Designing an antibody Fv against chemosensory protein 12

The target is chemosensory protein 12 from Ostrinia furnacalis.

Target sequence: MKFLVVLSAVLAVALARPDSYKTDHDGLDIEGIVNNPEALAKVTACFLEKAPCTPIAAEFKSVLPDATETACSKCTAAQKHMLKLYLLKVRETAPDDLKALKTKYDPDSKHIDALIAAIKDA

Starting heavy (HC) and light (LC) variable domains, each numbered sequentially: VH: EVQLLESGGGLVQPGGSLRLSCAASGFTISSYYMAWVRQAPGKGLEWVSLLSDKKDLTYYADSVKGRFTISRDNSKNTLFLQMNRLRVEDTAVYFCVRVAITGNPDNVLWGRGTLVTVSS VL: DIQMTQSPSTLSASVGDRVTMTCRASQTVYKYLAWYQQKPGKAPKLLIYQASNLQSGIPSRFSGSGSGTEFTLTISSLQPDDVATYYCQQSFLWYTFGLGTKVEIK

Folding the sequences together gives this model.
């Protein structure tokens, strides 16, 4: 028995939320990780399929295609924040890797603008 | 039954070569990350090499880079470790391991190990 | 590489004692730490994954705690079957084992 006004009734139907990605890592210190050059390089090499993944990197990699295609619509606020900080640090320290990431995950440039808009204020 | 069976260990002189095999049963080896871990007598465990489930991406410990090669043969469901230019410090029991990636503990599986002795 | 330091190297206790051993990482590994049990001539057996999760089939007297750089494995009531060497392993920045804690019965 959800009541809310007419707009809320439309929003209540729209509030059928998509499933979120697993939140096991939402408390992770992303700032510490992206500021560790060895950790950042290994995560990026895993995402680019240039090196095997650690368990933590593998879990994030598994959702990257869907997160890119859906503009992170299944991301929690913490996951949007993590993706934002990761991409900013790669842009700052490894711009060729950022280009390779875009080419691998959004080769037609169909999703990147919506993705950036979805995460920029997270 | 899910299991890993190593073979190919033995006695070899310094500078020699050995090829270790790990036969997998009860699962498809190419669907998992696979690894070799070694243990020198009376010592702790050391990761030697890892092979990914896609693209055959590899990792090697610095102590073995350029000397050891990890590979698999999907038709035989078998993992290999080619060990060249062996040194006395390579003496160890070598374990074949199916690795837990993505936090699924059911992916952890260890073989019984095979002893490699490098000695004059 | 991340160095893992285990203490004590050897631990002697009586059956029924609460046993605690520690693992310290040279830099944070967050919660990406496992504990293994190894008996002589056997492969290691996974006890605890992600610092505190008990692996299926492991007795509930085993527990793990900690995060960051300090971790603890506890056996609430030591049994004869628990005589073994215990290794921690980090999986945050590749894979590194500690040197182990050998547990003995007095």
């Amino acid at each position: 028995m959800k009541f809310l006004v007419v707009l809320s009734a439309v929003l209540a139907v729209a509030l059928a939320r998509p499933d979120s990605y697993k939140t096991d890592h939402d408390g992770l210190d992303i700032e510490g990780i992206v500021n560790n050059p060895e950790a950042l390089a290994k995560v990026t090499a895993c995402f680019l399929e240039k090196a095997p993944c650690t368990p933590i990197a593998a879990e994030f990699k598994s959702v990257l295609p869907d997160a890119t295609e859906t503009a992170c619509s299944k991301c929690t606020a913490a996951q949007k924040h993590m993706l934002k900080l990761y991409l900013l640090k790669v842009r700052e320290t490894a711009p060729d890797d950022l280009k390779a990431l875009k080419t691998k995950y959004d080769p037609d440039s169909k999703h990147i603008d919506a993705l950036i808009a979805a995460i920029k204020d997270a | 039954e899910v299991q890993l069976l190593e073979s190919g260990g033995g006695l070899v002189q310094p500078g020699g070569s050995l090829r270790l095999s790990c036969a997998a049963s009860g699962f498809t080896i190419s669907s998992y990350y696979m690894a070799w871990v070694r243990q020198a007598p009376g010592k702790g465990l050391e990761w030697v090499s890892l092979l990914s489930d896609k693209k055959d991406l590899t990792y090697y410990a610095d102590s073995v880079k350029g000397r050891f090669t990890i590979s698999r043969d999907n038709s035989k469901n078998t993992l290999f470790l080619q060990m060249n230019r062996l040194r006395v410090e390579d003496t160890a029991v070598y374990f074949c391991v199916r690795v837990a990636i993505t936090g699924n503990p059911d992916n952890v599986l260890w073989g019984r190990g095979t002893l490699v002795t490098v000695s004059s | 590489d991340i160095q893992m330091t285990q203490s004590p190297s050897t631990l002697s206790a009586s059956v029924g004692d609460r046993v605690t051993m520690t693992c310290r990482a040279s830099q944070t590994v967050y919660k990406y730490l496992a504990w293994y049990q190894q008996k002589p001539g056997k492969a290691p057996k996974l006890l605890i994954y992600q610092a505190s999760n008990l692996q299926s089939g492991i007795p509930s007297r085993f527990s793990g705690s900690g995060s960051g750089t300090e971790f603890t494995l506890t056996i609430s009531s030591l049994q004869p079957d628990d005589v073994a060497t215990y290794y921690c392993q980090q999986s945050f920045l590749w894979y590194t084992f500690g040197l182990g804690t050998k547990v003995e019965i007095k």

All structures and outcomes here are computed, and none is an experimental measurement.

1. Changing HC alanine 100 to valine and LC tyrosine 30 to asparagine is predicted to neither help nor hurt binding, so the starting design remains the reference. In CDR-L1, Tyr30 lies against target Leu28, Asp29 and Ile33 and hydrogen bonds to the Asp29 backbone. Asn30 keeps no steady contact, nor does Val100, whose predecessor only grazes target Pro55. The contacts don't explain why these losses cost so little.

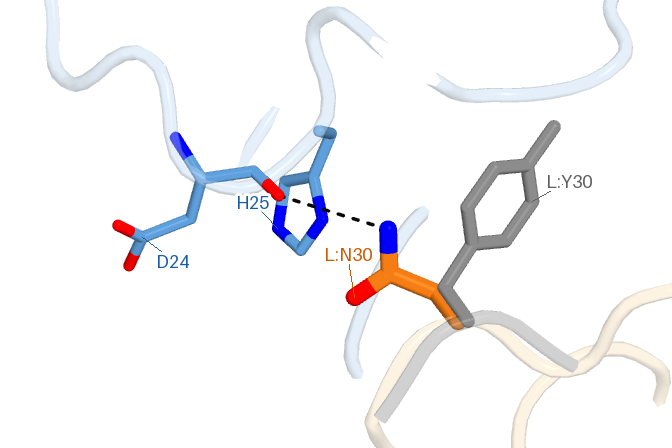
LC tyrosine 30 to asparagine near target Asp24 and His25, with the old side chain gray (overlaid on the new pose), the new one orange and target residues blue. These views use one predicted model apiece and draw its polar contacts as dashes; the description keeps to bonds found in a majority of the models.

2. Versus the reference, the mutant with HC threonine 58 to glycine and LC leucine 93 to phenylalanine is probably an equally good binder, and is not kept. Position 58 skims target Pro52 either way. In CDR-L3, Phe93 retains leucine's contacts with target Ala39 and Lys42 but loses Glu38. Gains and losses elsewhere may cancel out.

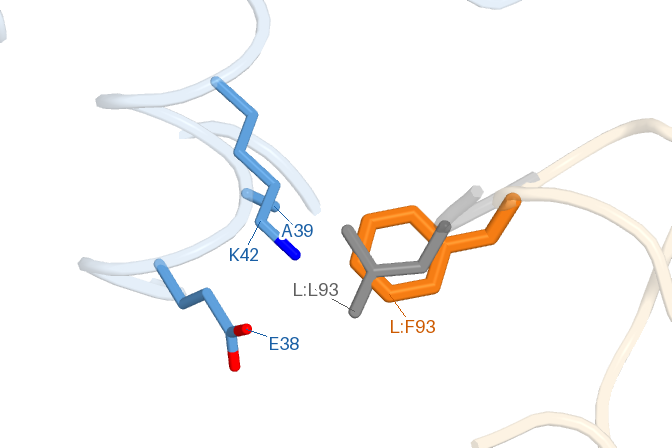
LC leucine 93 to phenylalanine, with target Glu38, Ala39 and Lys42.

3. Swapping HC tyrosine 33 to isoleucine and LC serine 91 to asparagine greatly weakens predicted binding, and the mutant cannot be placed reliably on the target. In the reference, Tyr33 of CDR-H1 rests on target Pro52 and hydrogen bonds to the Cys53 backbone, while Ser91 meets target Pro55. Isoleucine offers neither a ring nor a hydroxyl, though the larger Asn91 could also be responsible.

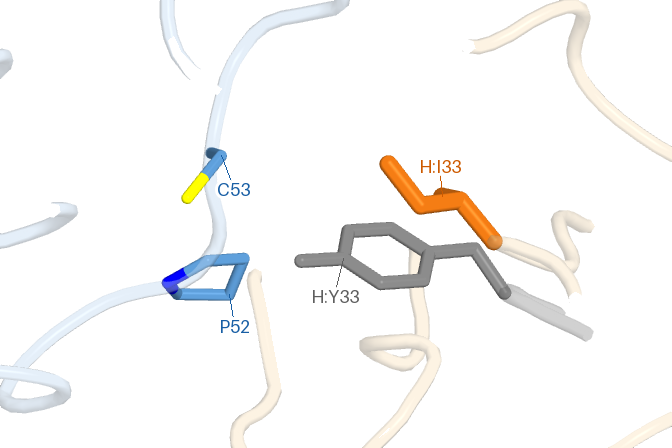
HC tyrosine 33 to isoleucine, with target Pro52 and Cys53.

4. With HC threonine 58 to methionine and LC leucine 93 to aspartate, predicted affinity falls far below the reference. No dependable pose emerges. Aspartate would put a negative charge near target Glu38 and remove the nonpolar surface that leucine and phenylalanine both offer target Ala39. That is a plausible cause, but Met58 is not tested alone.

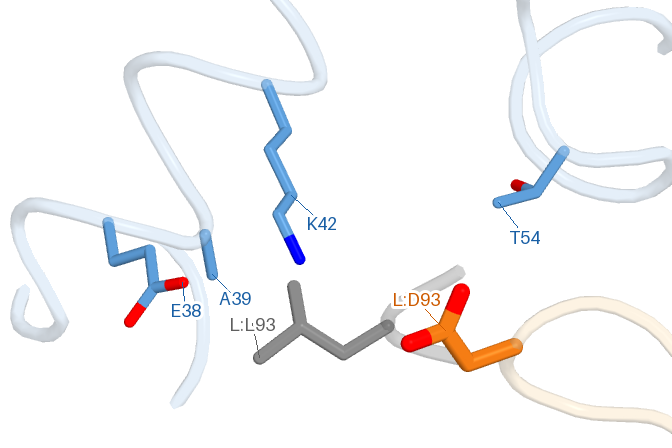
LC leucine 93 to aspartate, with target Glu38, Ala39, Lys42 and Thr54.

5. Changing HC tyrosine 33 to histidine and HC leucine 57 to isoleucine is predicted to hurt binding badly, leaving the pose uncertain. Leu57 of CDR-H2 normally covers the target loop from Glu49 to Pro52. Isoleucine branches closer to the backbone and may fit it poorly, while histidine may be too short to reproduce tyrosine's bond to target Cys53.

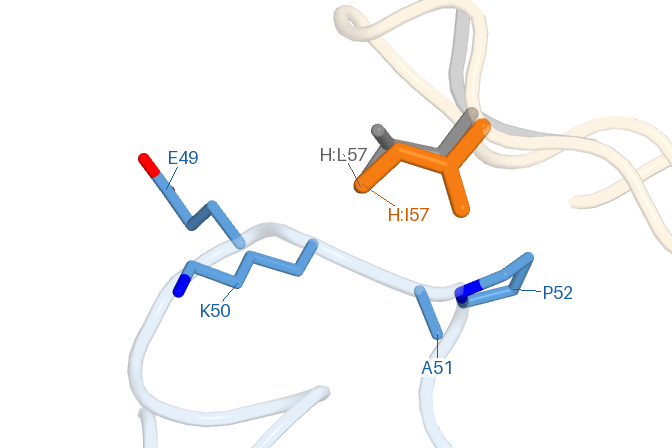
HC leucine 57 to isoleucine, overlaid on the reference pose, with target Glu49, Lys50, Ala51 and Pro52.

6. The mutant with LC tyrosine 32 to phenylalanine and LC tryptophan 94 to glycine is probably a much weaker binder than the reference. Its placement is unresolved. Tyr32 contacts target His25 and Ile56, with a hydrogen bond to His25 that phenylalanine's ring cannot make. Glycine removes the side chain resting on target Pro52 and may loosen CDR-L3.

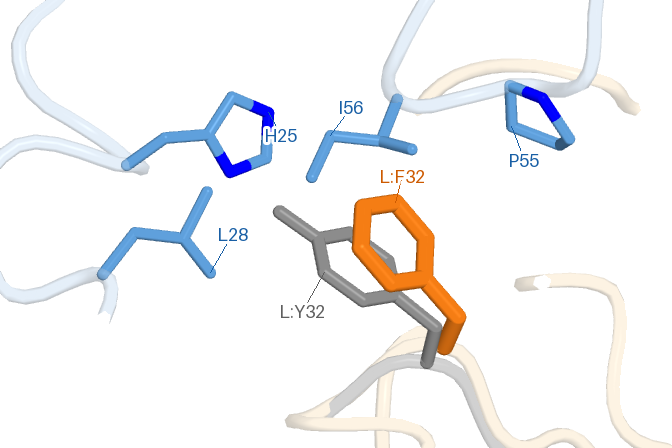
LC tyrosine 32 to phenylalanine, overlaid on the reference pose, with target His25, Leu28, Pro55 and Ile56.

7. Swapping HC alanine 100 to proline and HC glycine 103 to tyrosine weakens modelled binding and yields no trustworthy pose. The original residues only brush target Pro55 and Glu59, respectively, so lost contacts explain little. Both changes restrict backbone freedom and may reshape CDR-H3.

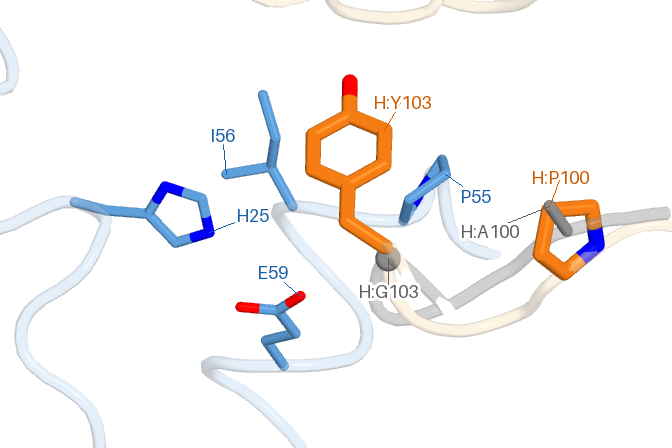
HC alanine 100 to proline and glycine 103 to tyrosine, with target His25, Pro55, Ile56 and Glu59.

8. With HC lysine 55 to tyrosine and HC tyrosine 59 to serine, predicted affinity rises, and this mutant becomes the reference. Tyr55 leans on target Glu49 as lysine did, while Ser59 sits against target Pro52, which the bulkier tyrosine hardly reached. Target Pro55 gains LC Tyr32 as a partner and largely loses LC Tyr95. CDR-H2 may be settling closer to the target loop, but neither change can take the credit alone.

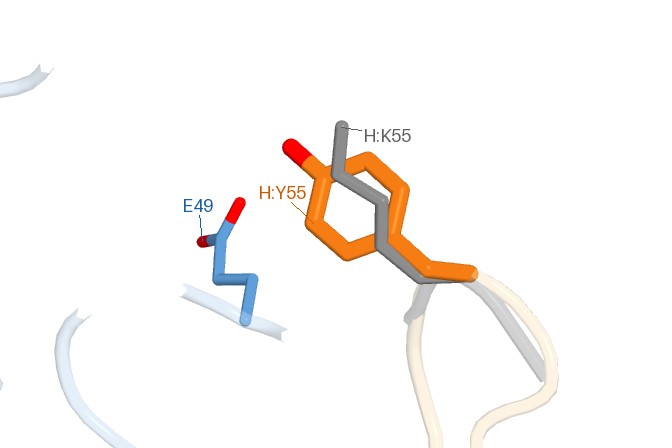
HC lysine 55 to tyrosine, with target Glu49.

9. Changing LC tyrosine 32 to tryptophan and LC leucine 93 to threonine is predicted to hurt binding severely, with no convincing pose. Tyr32 now lies against target Pro55 and Ile56, where tryptophan may be too large. Threonine is shorter and more polar than leucine, and probably covers target Glu38, Ala39 and Lys42 less well.

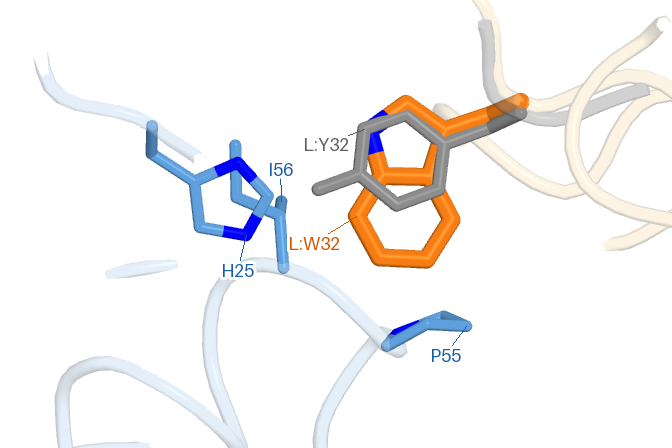
LC tyrosine 32 to tryptophan, overlaid on the reference pose, with target His25, Pro55 and Ile56.

10. Versus the reference, the mutant with HC tyrosine 55 to lysine and HC leucine 57 to glycine is probably a far weaker binder. Lys55 forms a salt bridge with target Glu49, but Gly57 makes only glancing contact with the loop that leucine covered. Since the starting design tolerates Lys55, the missing leucine is the likelier culprit, and the new charge pair does not appear to compensate.

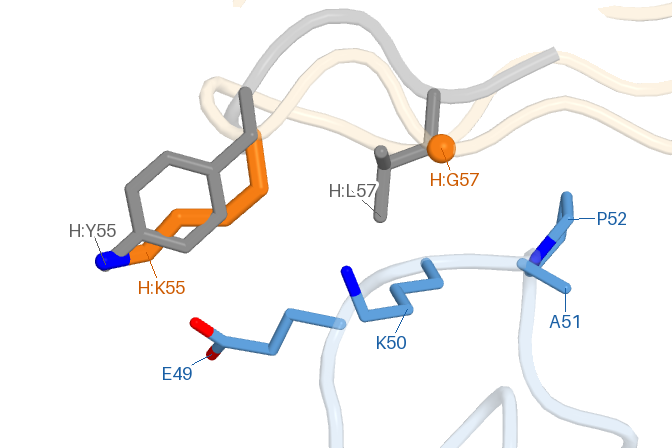
HC tyrosine 55 to lysine and leucine 57 to glycine, with target Glu49, Lys50, Ala51 and Pro52.

11. Swapping HC tyrosine 55 to phenylalanine and LC serine 91 to tyrosine weakens predicted binding. Phe55 still meets target Glu49, and Tyr91 still meets target Pro55. Despite gains elsewhere, LC Tyr32, Phe92 and Leu93 lose target Pro55, Ala39 and Glu38, respectively. The bulk at 91 may displace its neighbors, though the missing hydroxyl at 55 could matter too.

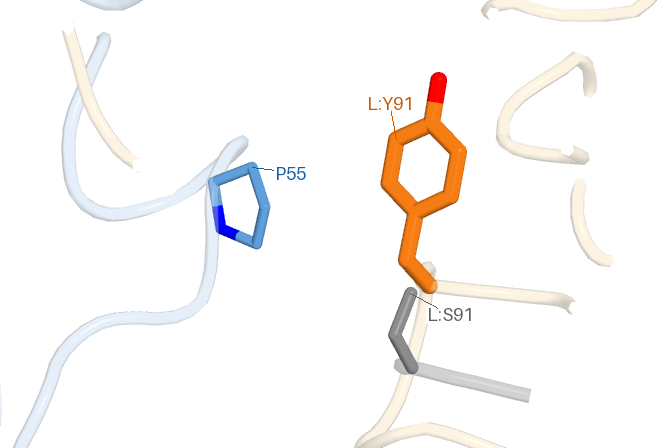
LC serine 91 to tyrosine, with target Pro55.

12. With LC phenylalanine 92 to leucine and LC tryptophan 94 to leucine, predicted affinity drops far below the reference. The mutant finds no reliable position. In the reference, Phe92 covers Ile33 and Ala39 on the target's helices, and Trp94 touches target Lys42, Pro52 and Thr54. Leucine may underfill the nonpolar patch at 92, but the two changes cannot be separated.

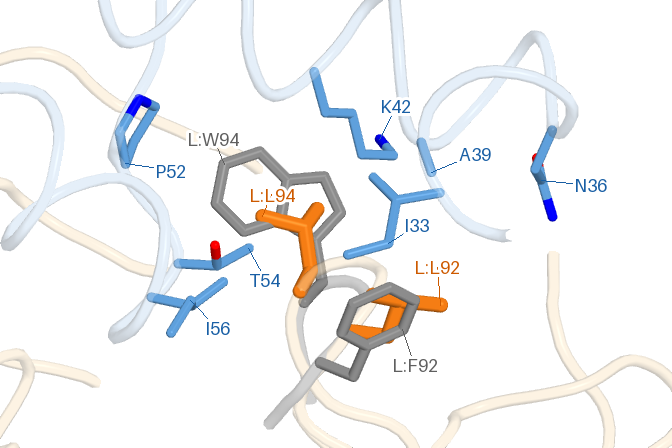
LC phenylalanine 92 and tryptophan 94 to leucine, with target Ile33, Asn36, Ala39, Lys42, Pro52, Thr54 and Ile56.

13. Changing HC tyrosine 33 to glutamate and LC tyrosine 30 to asparagine is predicted to hurt binding greatly, and the pose is again uncertain. Asn30 gives up the ring lying on target Leu28, Asp29 and Ile33, but was tolerated in mutant 1. Suspicion therefore falls on Glu33, which would bring a charge against target Pro52 and Cys53.

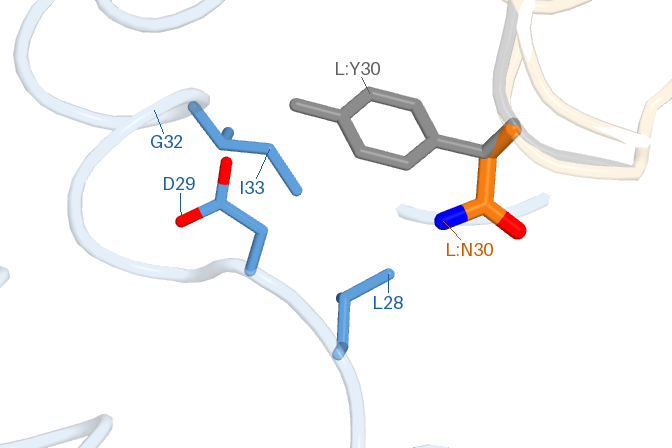
LC tyrosine 30 to asparagine, overlaid on the reference pose, with target Leu28, Asp29, Gly32 and Ile33.

14. The mutant with LC tryptophan 94 to aspartate and LC tyrosine 95 to phenylalanine is probably a stronger binder than the reference, and replaces it. Asp94 holds no steady contact, giving up target Lys42, Pro52 and Thr54. Phe95 settles against target Pro55, which tyrosine only grazed, and that nonpolar fit may drive the gain. Trp94 appears dispensable here, so the setbacks in mutants 6 and 12 may stem from their other changes or from the particular replacements at 94.

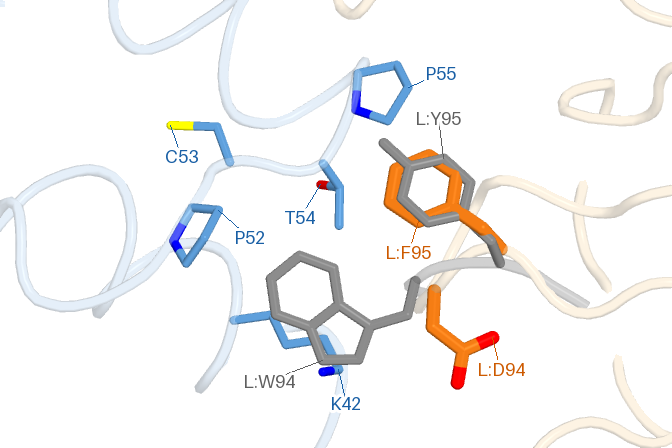
LC tryptophan 94 to aspartate and tyrosine 95 to phenylalanine, with target Lys42, Pro52, Cys53, Thr54 and Pro55.

Mutant 14 is the best design overall, carrying HC Tyr55 and Ser59 with LC Asp94 and Phe95. Its interface is modelled confidently, and its predicted binding is far better than the starting design's.

Final sequence: VH: EVQLLESGGGLVQPGGSLRLSCAASGFTISSYYMAWVRQAPGKGLEWVSLLSDKYDLTSYADSVKGRFTISRDNSKNTLFLQMNRLRVEDTAVYFCVRVAITGNPDNVLWGRGTLVTVSS VL: DIQMTQSPSTLSASVGDRVTMTCRASQTVYKYLAWYQQKPGKAPKLLIYQASNLQSGIPSRFSGSGSGTEFTLTISSLQPDDVATYYCQQSFLDFTFGLGTKVEIK

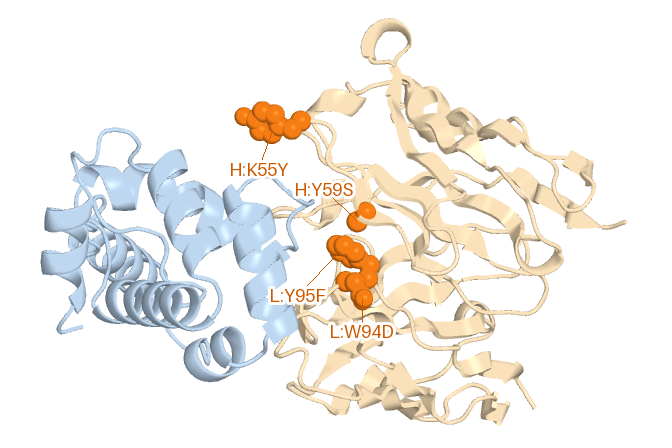
The whole final complex, with the target pale blue, the binder pale orange and side chains that differ from the start as orange spheres.

The predictions favor close packing around target Pro52 and Pro55, though paired changes make each preference an inference. On the target loop from Glu49 to Cys53, they favor HC Tyr33 for its ring and hydrogen bond, HC Leu57 for coverage, and HC Tyr55 paired with a small Ser59. Around target Pro55 and Ile56, they favor LC Tyr32, a small LC Ser91, and LC Phe95 paired with Asp94. The target's helical patch at Ile33, Ala39 and Lys42 suits LC Phe92 and a large nonpolar residue at LC 93, while LC Tyr30 seems less essential.

The predictions argue against replacing HC Tyr33, HC Leu57 or LC Tyr32, enlarging LC 91, putting a short polar or acidic residue at LC 93, or stiffening CDR-H3.